Shaping a minibinder against the UPF0235 protein E3J72_14100

The starting design was a helical minibinder of 88 residues, set against the UPF0235 protein E3J72_14100 from a Planctomycetota bacterium.

The target sequence: MLEIRDSGRGIIIPVRATPGARRNAVLGLHGGRLKISVCAAPEGGKANKAVAGVLAKALRVRRSQVKLVTGETNRNKTFRVTGLTRDEIEARLNSL

The starting binder sequence: GEEEEYDEEENEEFFRENLRYIRRARRMLERGFSFEETTERLMREASSPDMAYWIYNVVEALQEGDEDLLADLDEFDEEERAEEEEYY

A model of the two together, with the target as the first chain:
Amino acid sequence: MLEIRDSGRGIIIPVRATPGARRNAVLGLHGGRLKISVCAAPEGGKANKAVAGVLAKALRVRRSQVKLVTGETNRNKTFRVTGLTRDEIEARLNSL
Amino acid sequence: GEEEEYDEEENEEFFRENLRYIRRARRMLERGFSFEETTERLMREASSPDMAYWIYNVVEALQEGDEDLLADLDEFDEEERAEEEEYY
């Protein structure tokens, strides 16, 4: 089960990133984290931006509503999403 | 958007250009090199600190047996073999 939480300033979504993949995609759940693959270059924060973009697209929100909170260089990352409730996030991710 | 479309093309090119690191990491781990030995060898070739972190994380994913990454590698290797046979 995805371990999301309400931080008061948005919903925190735990992610496990898979680098070196052929495509950017939501792959499912892994150990309470949303597994997201990325093939983006790491320089200039492109990999992190790609992960945020995949998450924004999956949630049907604007990119500006998704911000990296922890894990800049770590595969275990957390993102804060604004503009949706916890229930809305769960519903949208479960409909993938 | 336009940024997402641009990133997809650039991302595919990055994947192809750096597949050699992923393959080498996999081969080293299969031959019994430790995580540390594999990362130390490959990260030495990194062109930047960001690339070094990328290599480290790829080796970690391979070491833990990330099935999606391994499937991607197997699929690409099969495609490359088929192309080589067709070419020759």
């Amino acid at each position: 089960m995805l371990e999301i939480r309400d931080s008061g300033r948005g919903i925190i979504i735990p992610v496990r990133a898979t680098p070196g993949a052929r495509r950017n995609a939501v792959l499912g759940l892994h150990g309470g984290r949303l597994k997201i693959s990325v093939c983006a270059a790491p320089e200039g924060g492109k990999a992190n931006k790609a992960v945020a973009g995949v998450l924004a697209k999956a949630l049907r929100v604007r990119r500006s509503q998704v911000k990296l909170v922890t894990g800049e260089t770590n595969r275990n990352k957390t993102f804060r999403v604004t503009g949706l409730t916890r229930d809305e996030i769960e519903a949208r991710l479960n409909s993938l | 958007g336009e940024e997402e479309e641009y990133d997809e093309e650039e991302n595919e090119e990055f994947f192809r250009e750096n597949l050699r690191y992923i393959r080498r990491a996999r081969r080293m781990l299969e031959r019994g090199f430790s995580f540390e030995e594999t990362t130390e060898r490959l990260m030495r070739e990194a062109s930047s600190p960001d690339m070094a972190y990328w290599i480290y994380n790829v080796v970690e994913a391979l070491q833990e047996g990330d099935e999606d990454l391994l499937a991607d590698l197997d699929e690409f290797d099969e495609e490359e073999r088929a192309e080589e046979e067709e070419y020759y």

Nothing was measured in a lab: the structures were computed, and each effect was called from a model's assessment of the interface.

The binder lay across the target's loops. From its first helix, Phe15 rested on target Gly20, Ala21 and Arg22, and Phe14 on target Ala40, Ala41 and Pro42. Its third helix brought Met51 and Trp54 to target Pro42, and Val58 to target Pro19. Acidic residues did much of the rest: binder Glu60, Glu64 and Asp66 paired with target Arg75, while Glu75 and Glu79, in the fourth helix, paired with target Arg22.

Trial 1 made the mutations E12K, E64M and D68Y, and the variant was predicted to bind more weakly than the start. Binder Glu64 had formed salt bridges with target Arg16 and Arg75, Asp68 had paired with target Lys35 beside Leu27, and Glu12 had grazed target Arg22. The variant could not be placed reliably, but removing acids from a positively charged surface was a plausible cause.

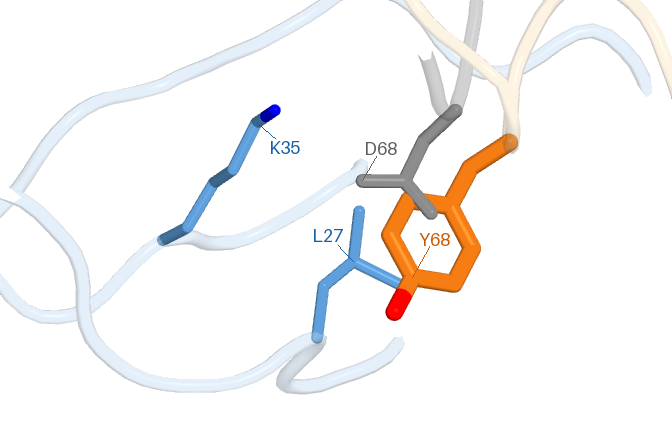
D68Y near target Leu27 and Lys35, with the old side chain in gray, the new one in orange and the target's residues in blue. In every panel, a dashed line is a polar contact in that particular model; the text counts only contacts that most of the models share.

Trial 2 combined F15Y and M51E, and the predicted effect was positive. In the first helix, Tyr15 covered target Gly20, Ala21 and Arg22 just as phenylalanine had. In the third, Glu51 kept the contact with target Pro42 but put a negative charge near target Glu43, which would normally be unfavorable. The contacts did not explain the gain. Both mutations entered the running best.

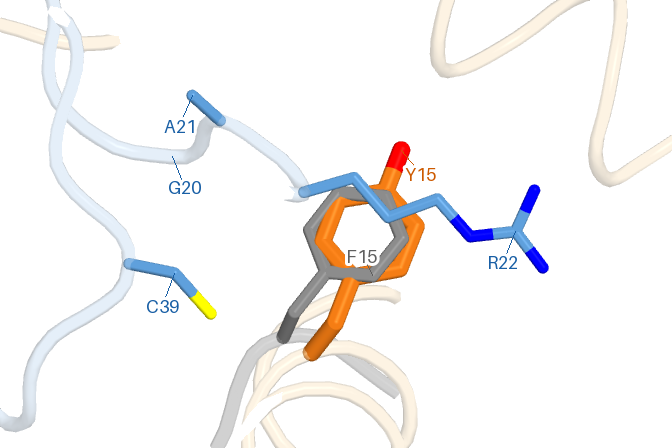
F15Y with target Gly20, Ala21, Arg22 and Cys39.

Trial 3, with F14Q, E60A and F76Y, was predicted to weaken binding greatly, and it left no trustworthy picture of the complex. Binder Phe14 had covered target Cys39, Ala40 and Ala41, a nonpolar patch that probably suited glutamine less well. Alanine could not replace the salt bridges from Glu60 to target Arg16 and Arg75, and Phe76 had leaned on target Arg22. Any of these changes could have contributed.

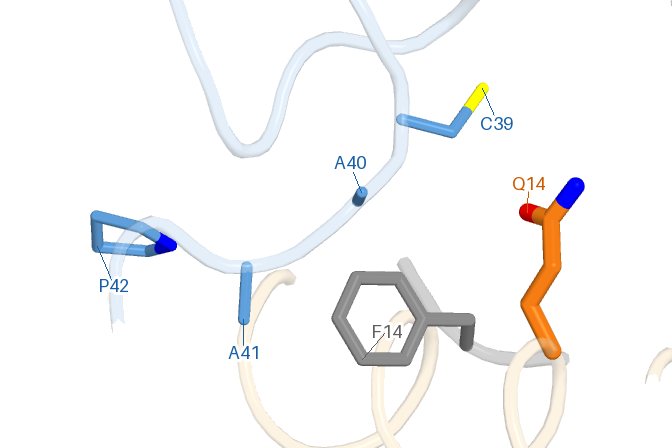
F14Q with target Cys39, Ala40, Ala41 and Pro42.

Trial 4 introduced F14I, N18R and E45G, which together were predicted to boost binding. Binder Ile14 still covered target Cys39 and Ala40, though no longer Ala41. Nearby in the first helix, Asn18 had only brushed target Ala40, whereas the longer arginine lay against target Pro42. That added reach may have helped. Position 45, in the second helix, had no lasting contact before or after. All three mutations were carried forward.

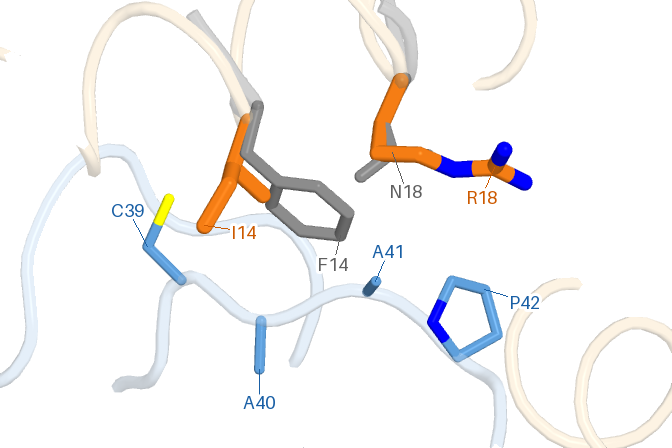
F14I and N18R with target Cys39, Ala40, Ala41 and Pro42.

Trial 5 tried Y15W, S48P and E75D, and the predicted effect was strongly negative. With no dependable model of the variant, only the old contacts offered clues. Binder Tyr15 had fitted against target Gly20 through Arg22, where tryptophan may have been too bulky. Glu75 had paired with target Arg22 and was now shorter, while proline would stiffen the loop where Ser48 had skimmed target Glu43.

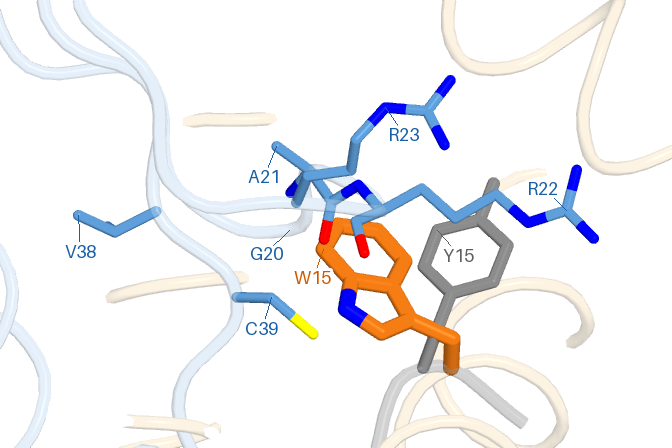
Y15W laid onto the earlier design's pose, with target Gly20, Ala21, Arg22, Arg23, Val38 and Cys39.

Trial 6 paired V58E with D68E and was predicted to bind far more weakly, its position on the target uncertain. Binder Val58, in the third helix, had sat against target Pro19, and burying a charge against a proline ring would be costly. Asp68 had touched target Leu27 and paired with Lys35, and glutamate at least preserved its charge. V58E was therefore the likelier culprit, by inference only.

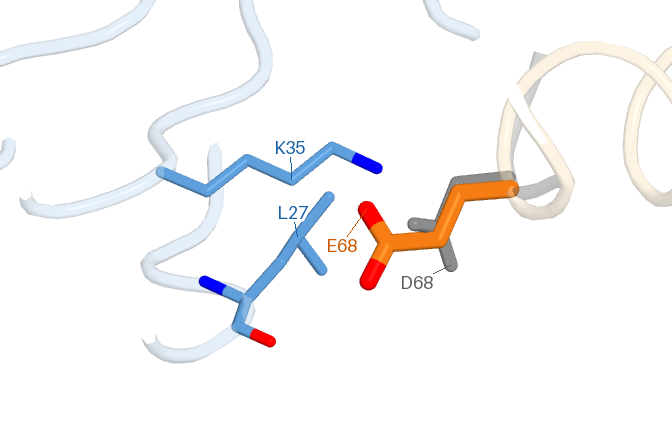
D68E laid onto the earlier design's pose, with target Leu27 and Lys35.

In trial 7, N11M, Y53I and D72N were predicted to diminish binding sharply. Binder Met11 lost the contact that asparagine had made with target Cys39, while Ile53 still met target Thr73. Asp72 had hydrogen bonded to the backbone of target Arg22, but Asn72 bonded to that of Gly20. Binder Ile14 also left target Ala40, and Ile22 left Gly20. Although binder Ala61 gained target Pro19 as Asn57 lost it, the first helix seemed to have loosened.

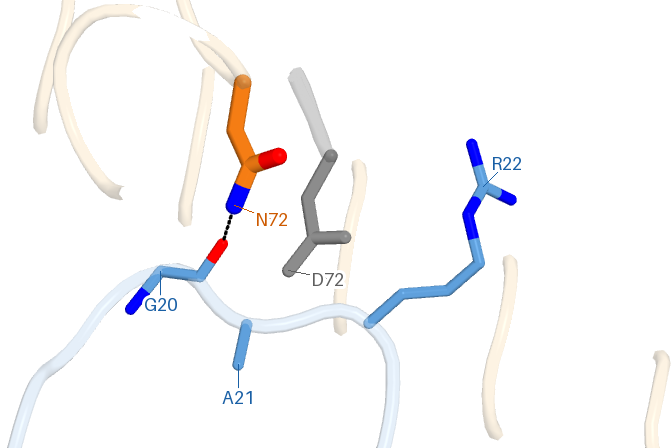
D72N with target Gly20, Ala21 and Arg22.

Trial 8 made D66E and E79Q, and its predicted effect was negative. In the loop before the fourth helix, Glu66 kept the salt bridges to target Lys35 and Arg75 but lost aspartate's hydrogen bond to target Thr18. The neutral Gln79 no longer held target Arg22, and binder Glu75 let go of that arginine too. Side-chain length may have mattered at the first site, and charge at the second.

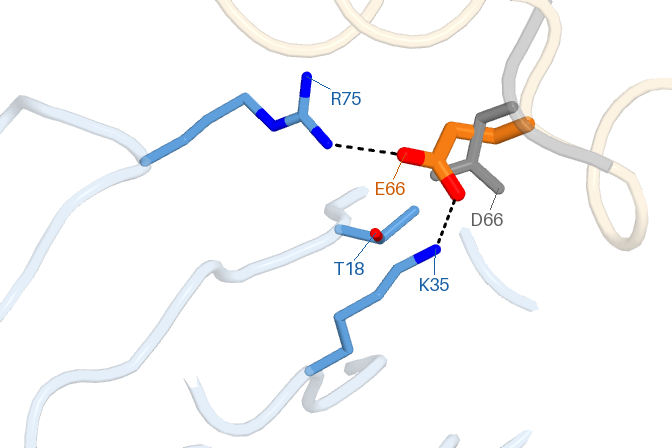
D66E with target Thr18, Lys35 and Arg75.

Trial 9 brought in V58F and E60Y, which were predicted to weaken binding severely. No reliable arrangement emerged. Tyrosine could not supply the salt bridge from binder Glu60 to target Arg75, and phenylalanine may have crowded target Pro19. Both replacements for Val58 were larger than valine, which suggested limited room, though neither was tested alone.

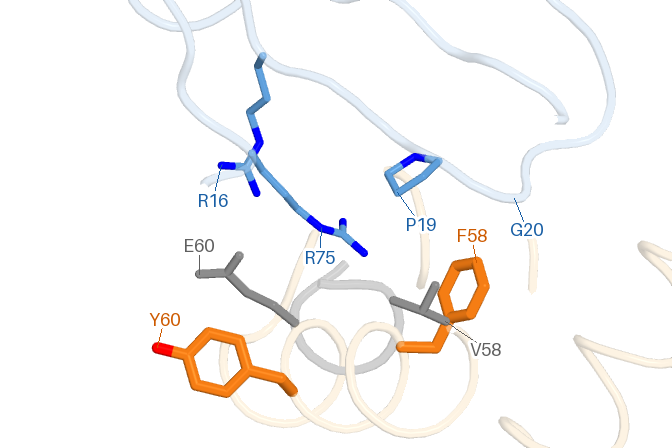
V58F and E60Y with target Arg16, Pro19, Gly20 and Arg75.

With E12I and D50P, trial 10 was predicted to bind much more weakly, and the model could not settle on a placement. In the running best, Glu12 had a salt bridge to target Arg22. Asp50, early in the third helix, lay against target Glu43 and hydrogen bonded to the backbone of Gly44. Neither new side chain could make those polar interactions, which may account for the drop.

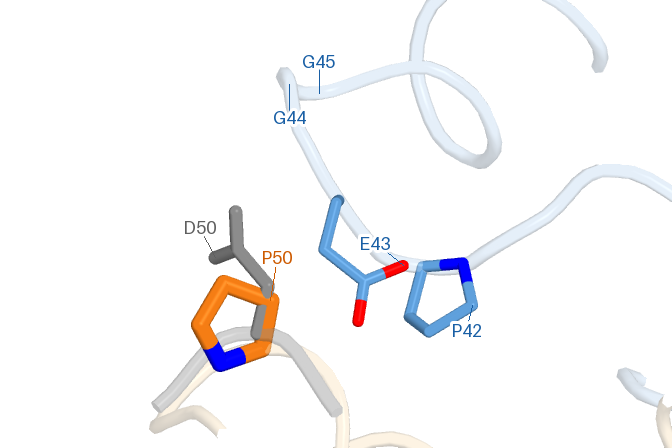
D50P with target Pro42, Glu43, Gly44 and Gly45.

Trial 11 combined I14F, D50N and E79Q, and the predicted effect was large and negative. Again the binding geometry was uncertain. Phenylalanine had occupied position 14 in earlier designs, so it could evidently fit by target Cys39 and Ala40, at least with its former neighbors. The other mutations removed the binder's charges facing the backbone of target Gly44 and the side chain of target Arg22, perhaps weakening both holds.

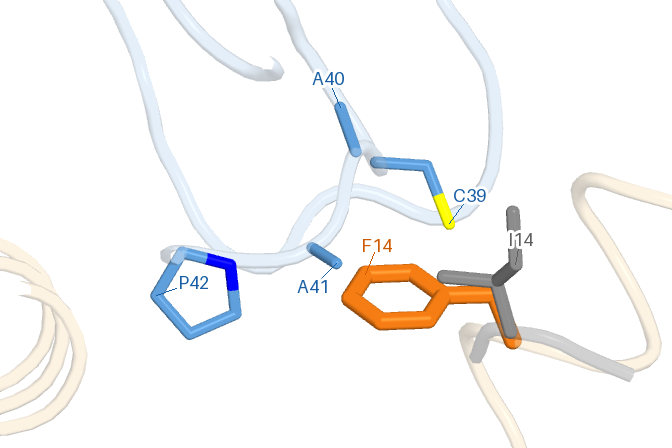
I14F with target Cys39, Ala40, Ala41 and Pro42.

Trial 12, with E51W and D66V, was predicted to diminish binding greatly. Binder Trp51 looked comfortable, touching target Pro42 and hydrogen bonding to Glu43, where there had been a like-charge pairing. But Val66 merely touched target Thr18, without aspartate's hydrogen bond to it or its salt bridges to target Lys35 and Arg75. Binder Asn11 and Ile14 also lost the patch at target Cys39 and Ala40. The losses apparently outweighed one attractive new contact.

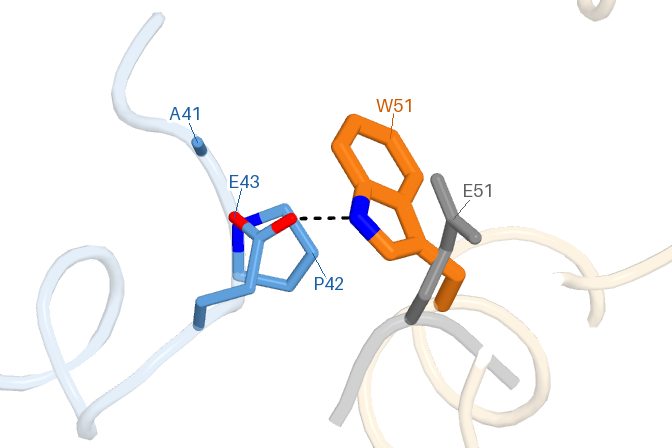
E51W with target Ala41, Pro42 and Glu43.

Trial 13 made Y53F and D72T, and this variant was predicted to bind far more weakly. Binder Phe53 met target Thr73 as tyrosine had. Thr72, however, only grazed target Gly20 and Arg22, without the hydrogen bond to the Arg22 backbone. Binder Asn11 and Ile14 again came away from target Cys39 and Ala40, hinting that the disturbance had spread across the interface.

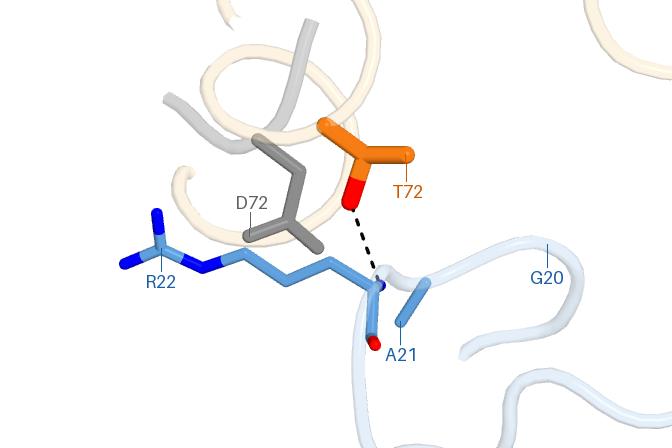
D72T with target Gly20, Ala21 and Arg22.

Trial 14 introduced R18Y and F76L, which were predicted to strengthen binding. Binder Tyr18 covered target Ala41 as well as Pro42, and aromatic rings often sit well against proline. The smaller Leu76 kept only a light touch on target Arg22. Elsewhere, binder Ile14 reached target Ala41, Leu69 met target Ala21, and Asp68 hydrogen bonded to target Ser37. The pair seemed to allow a closer fit, and both joined the running best.

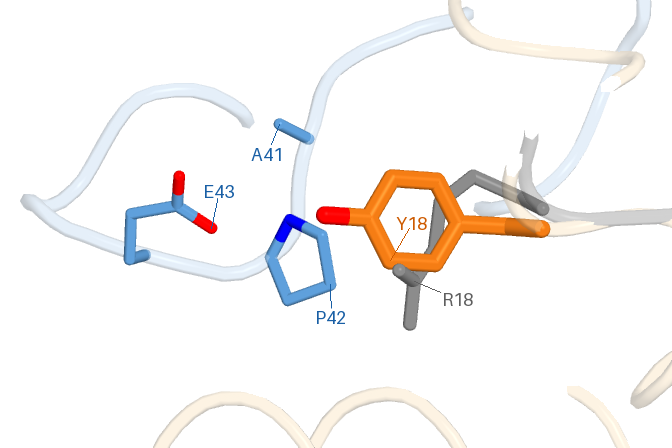
R18Y with target Ala41, Pro42 and Glu43.

Trial 15 tried E4D, Y56R and D72N, and the predicted effect was strongly negative. Binder Asp4 lost a faint contact with target Lys57, and position 56 had no stable contact either way. Asn72 only skimmed target Gly20 and Ala21, giving up aspartate's bond to the Arg22 backbone and its salt bridge to Arg23. Binder Asp68 regained target Lys35, but Asn11 and Ile14 slipped off Cys39 and Ala40. Which mutation caused the shift was unclear.

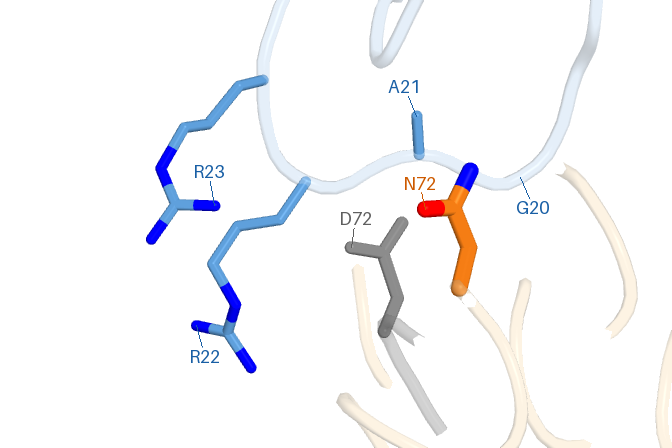
D72N with target Gly20, Ala21, Arg22 and Arg23.

In trial 16, Y15F, Y18Q and L76F were predicted to weaken binding. Binder Phe15 and Phe76 made much the same contacts as the residues they replaced. Gln18 traded the ring's cover of target Ala41 and Pro42 for a hydrogen bond to the backbone of Ala40. Among other shifts, binder Ile14 left target Ala41 and Asp68 switched from target Ser37 to Lys35. Losing the ring at position 18 was a reasonable, though unisolated, explanation.

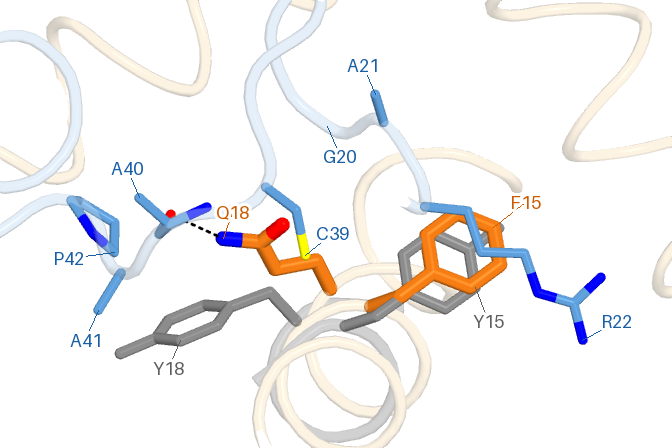
Y15F and Y18Q with target Gly20, Ala21, Arg22, Cys39, Ala40, Ala41 and Pro42.

Trial 17 combined P49R, D68E and D72N, and the variant was predicted to bind more tightly. Binder Glu68 stayed on target Leu27 without the hydrogen bond to Ser37. Asn72 lost the salt bridge to target Arg23 but this time kept the bond to the Arg22 backbone. Position 49, in the third helix, had no lasting contact with either residue, and binder Ile14 lost target Ala41, so the contacts did not explain the gain. D68E and D72N had both appeared in weaker variants, which suggested that their company mattered. All three mutations were kept.

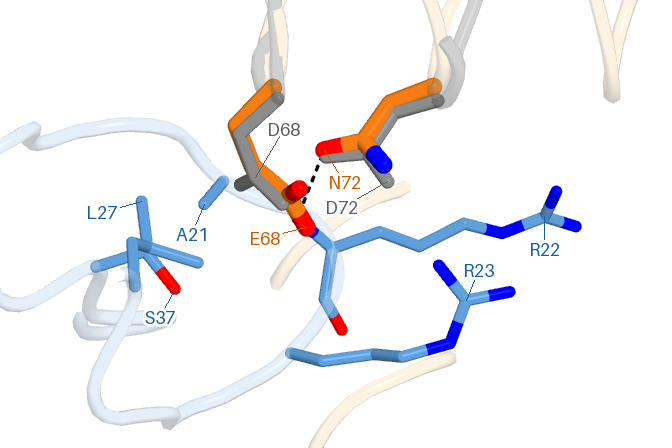
D72N and D68E with target Ala21, Arg22, Arg23, Leu27 and Ser37.

Trial 18 made Y6K, E64D and E75D, and predicted binding was essentially unchanged. Binder position 6 remained without a steady contact, and Asp64 kept the salt bridges to target Arg16 and Arg75. The shorter Asp75 lost its bridges to target Arg22 and Arg23. Binder Glu68 picked up Arg23, perhaps compensating, while Glu60 released target Arg16. The running best stayed as it was.

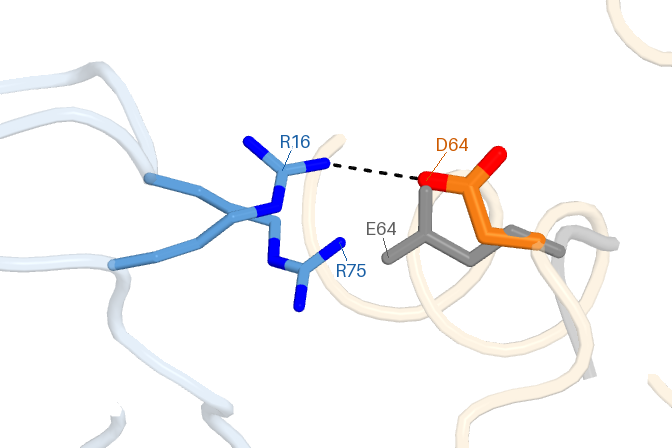
E64D with target Arg16 and Arg75.

The best design overall came from trial 17, and it was predicted to bind far more tightly than the start, with a confidently modelled interface. It carried F14I, F15Y, N18Y, E45G, P49R, M51E, D68E, D72N and F76L.

Its sequence: GEEEEYDEEENEEIYREYLRYIRRARRMLERGFSFEETTERLMRGASSRDEAYWIYNVVEALQEGDEELLANLDELDEEERAEEEEYY

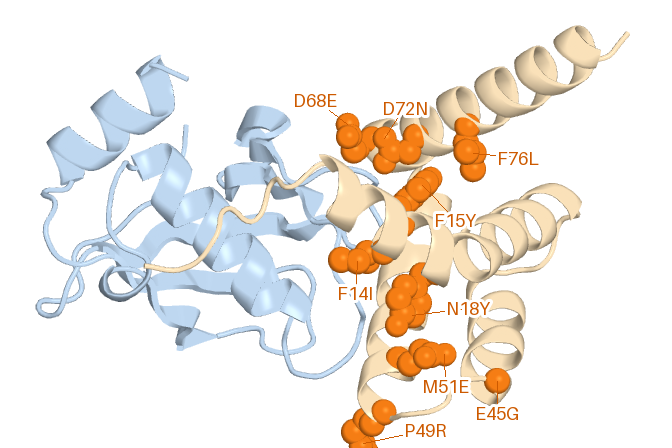
The whole final complex, with the target in pale blue, the binder in pale orange and the side chains that differ from the start as orange spheres.

What did this target want? The predictions favored nonpolar cover for its loops: isoleucine at binder position 14 on target Cys39 and Ala40, tyrosine at 15 along Gly20 through Arg22, tyrosine at 18 on Ala41 and Pro42, and a compact valine at 58 on Pro19. Binder Trp54, never varied, lay against target Gly20 and Pro42.

Around that cover, they favored acids facing the target's arginines: binder positions 60 and 64 toward Arg16 and Arg75, and 12, 75 and 79 toward Arg22. They also favored short polar side chains placed for hydrogen bonds, with binder Asp66 to target Thr18, Asp50 to the Gly44 backbone, and aspartate or asparagine at 72 to the Arg22 backbone.

The predictions disfavored variants that stripped away the acids facing those arginines, put charge or bulk at binder position 58, tryptophan at 15 or proline at 50, or pulled the first helix off target Cys39 and Ala40. Because the mutations always came in groups, these preferences were best supported as combinations.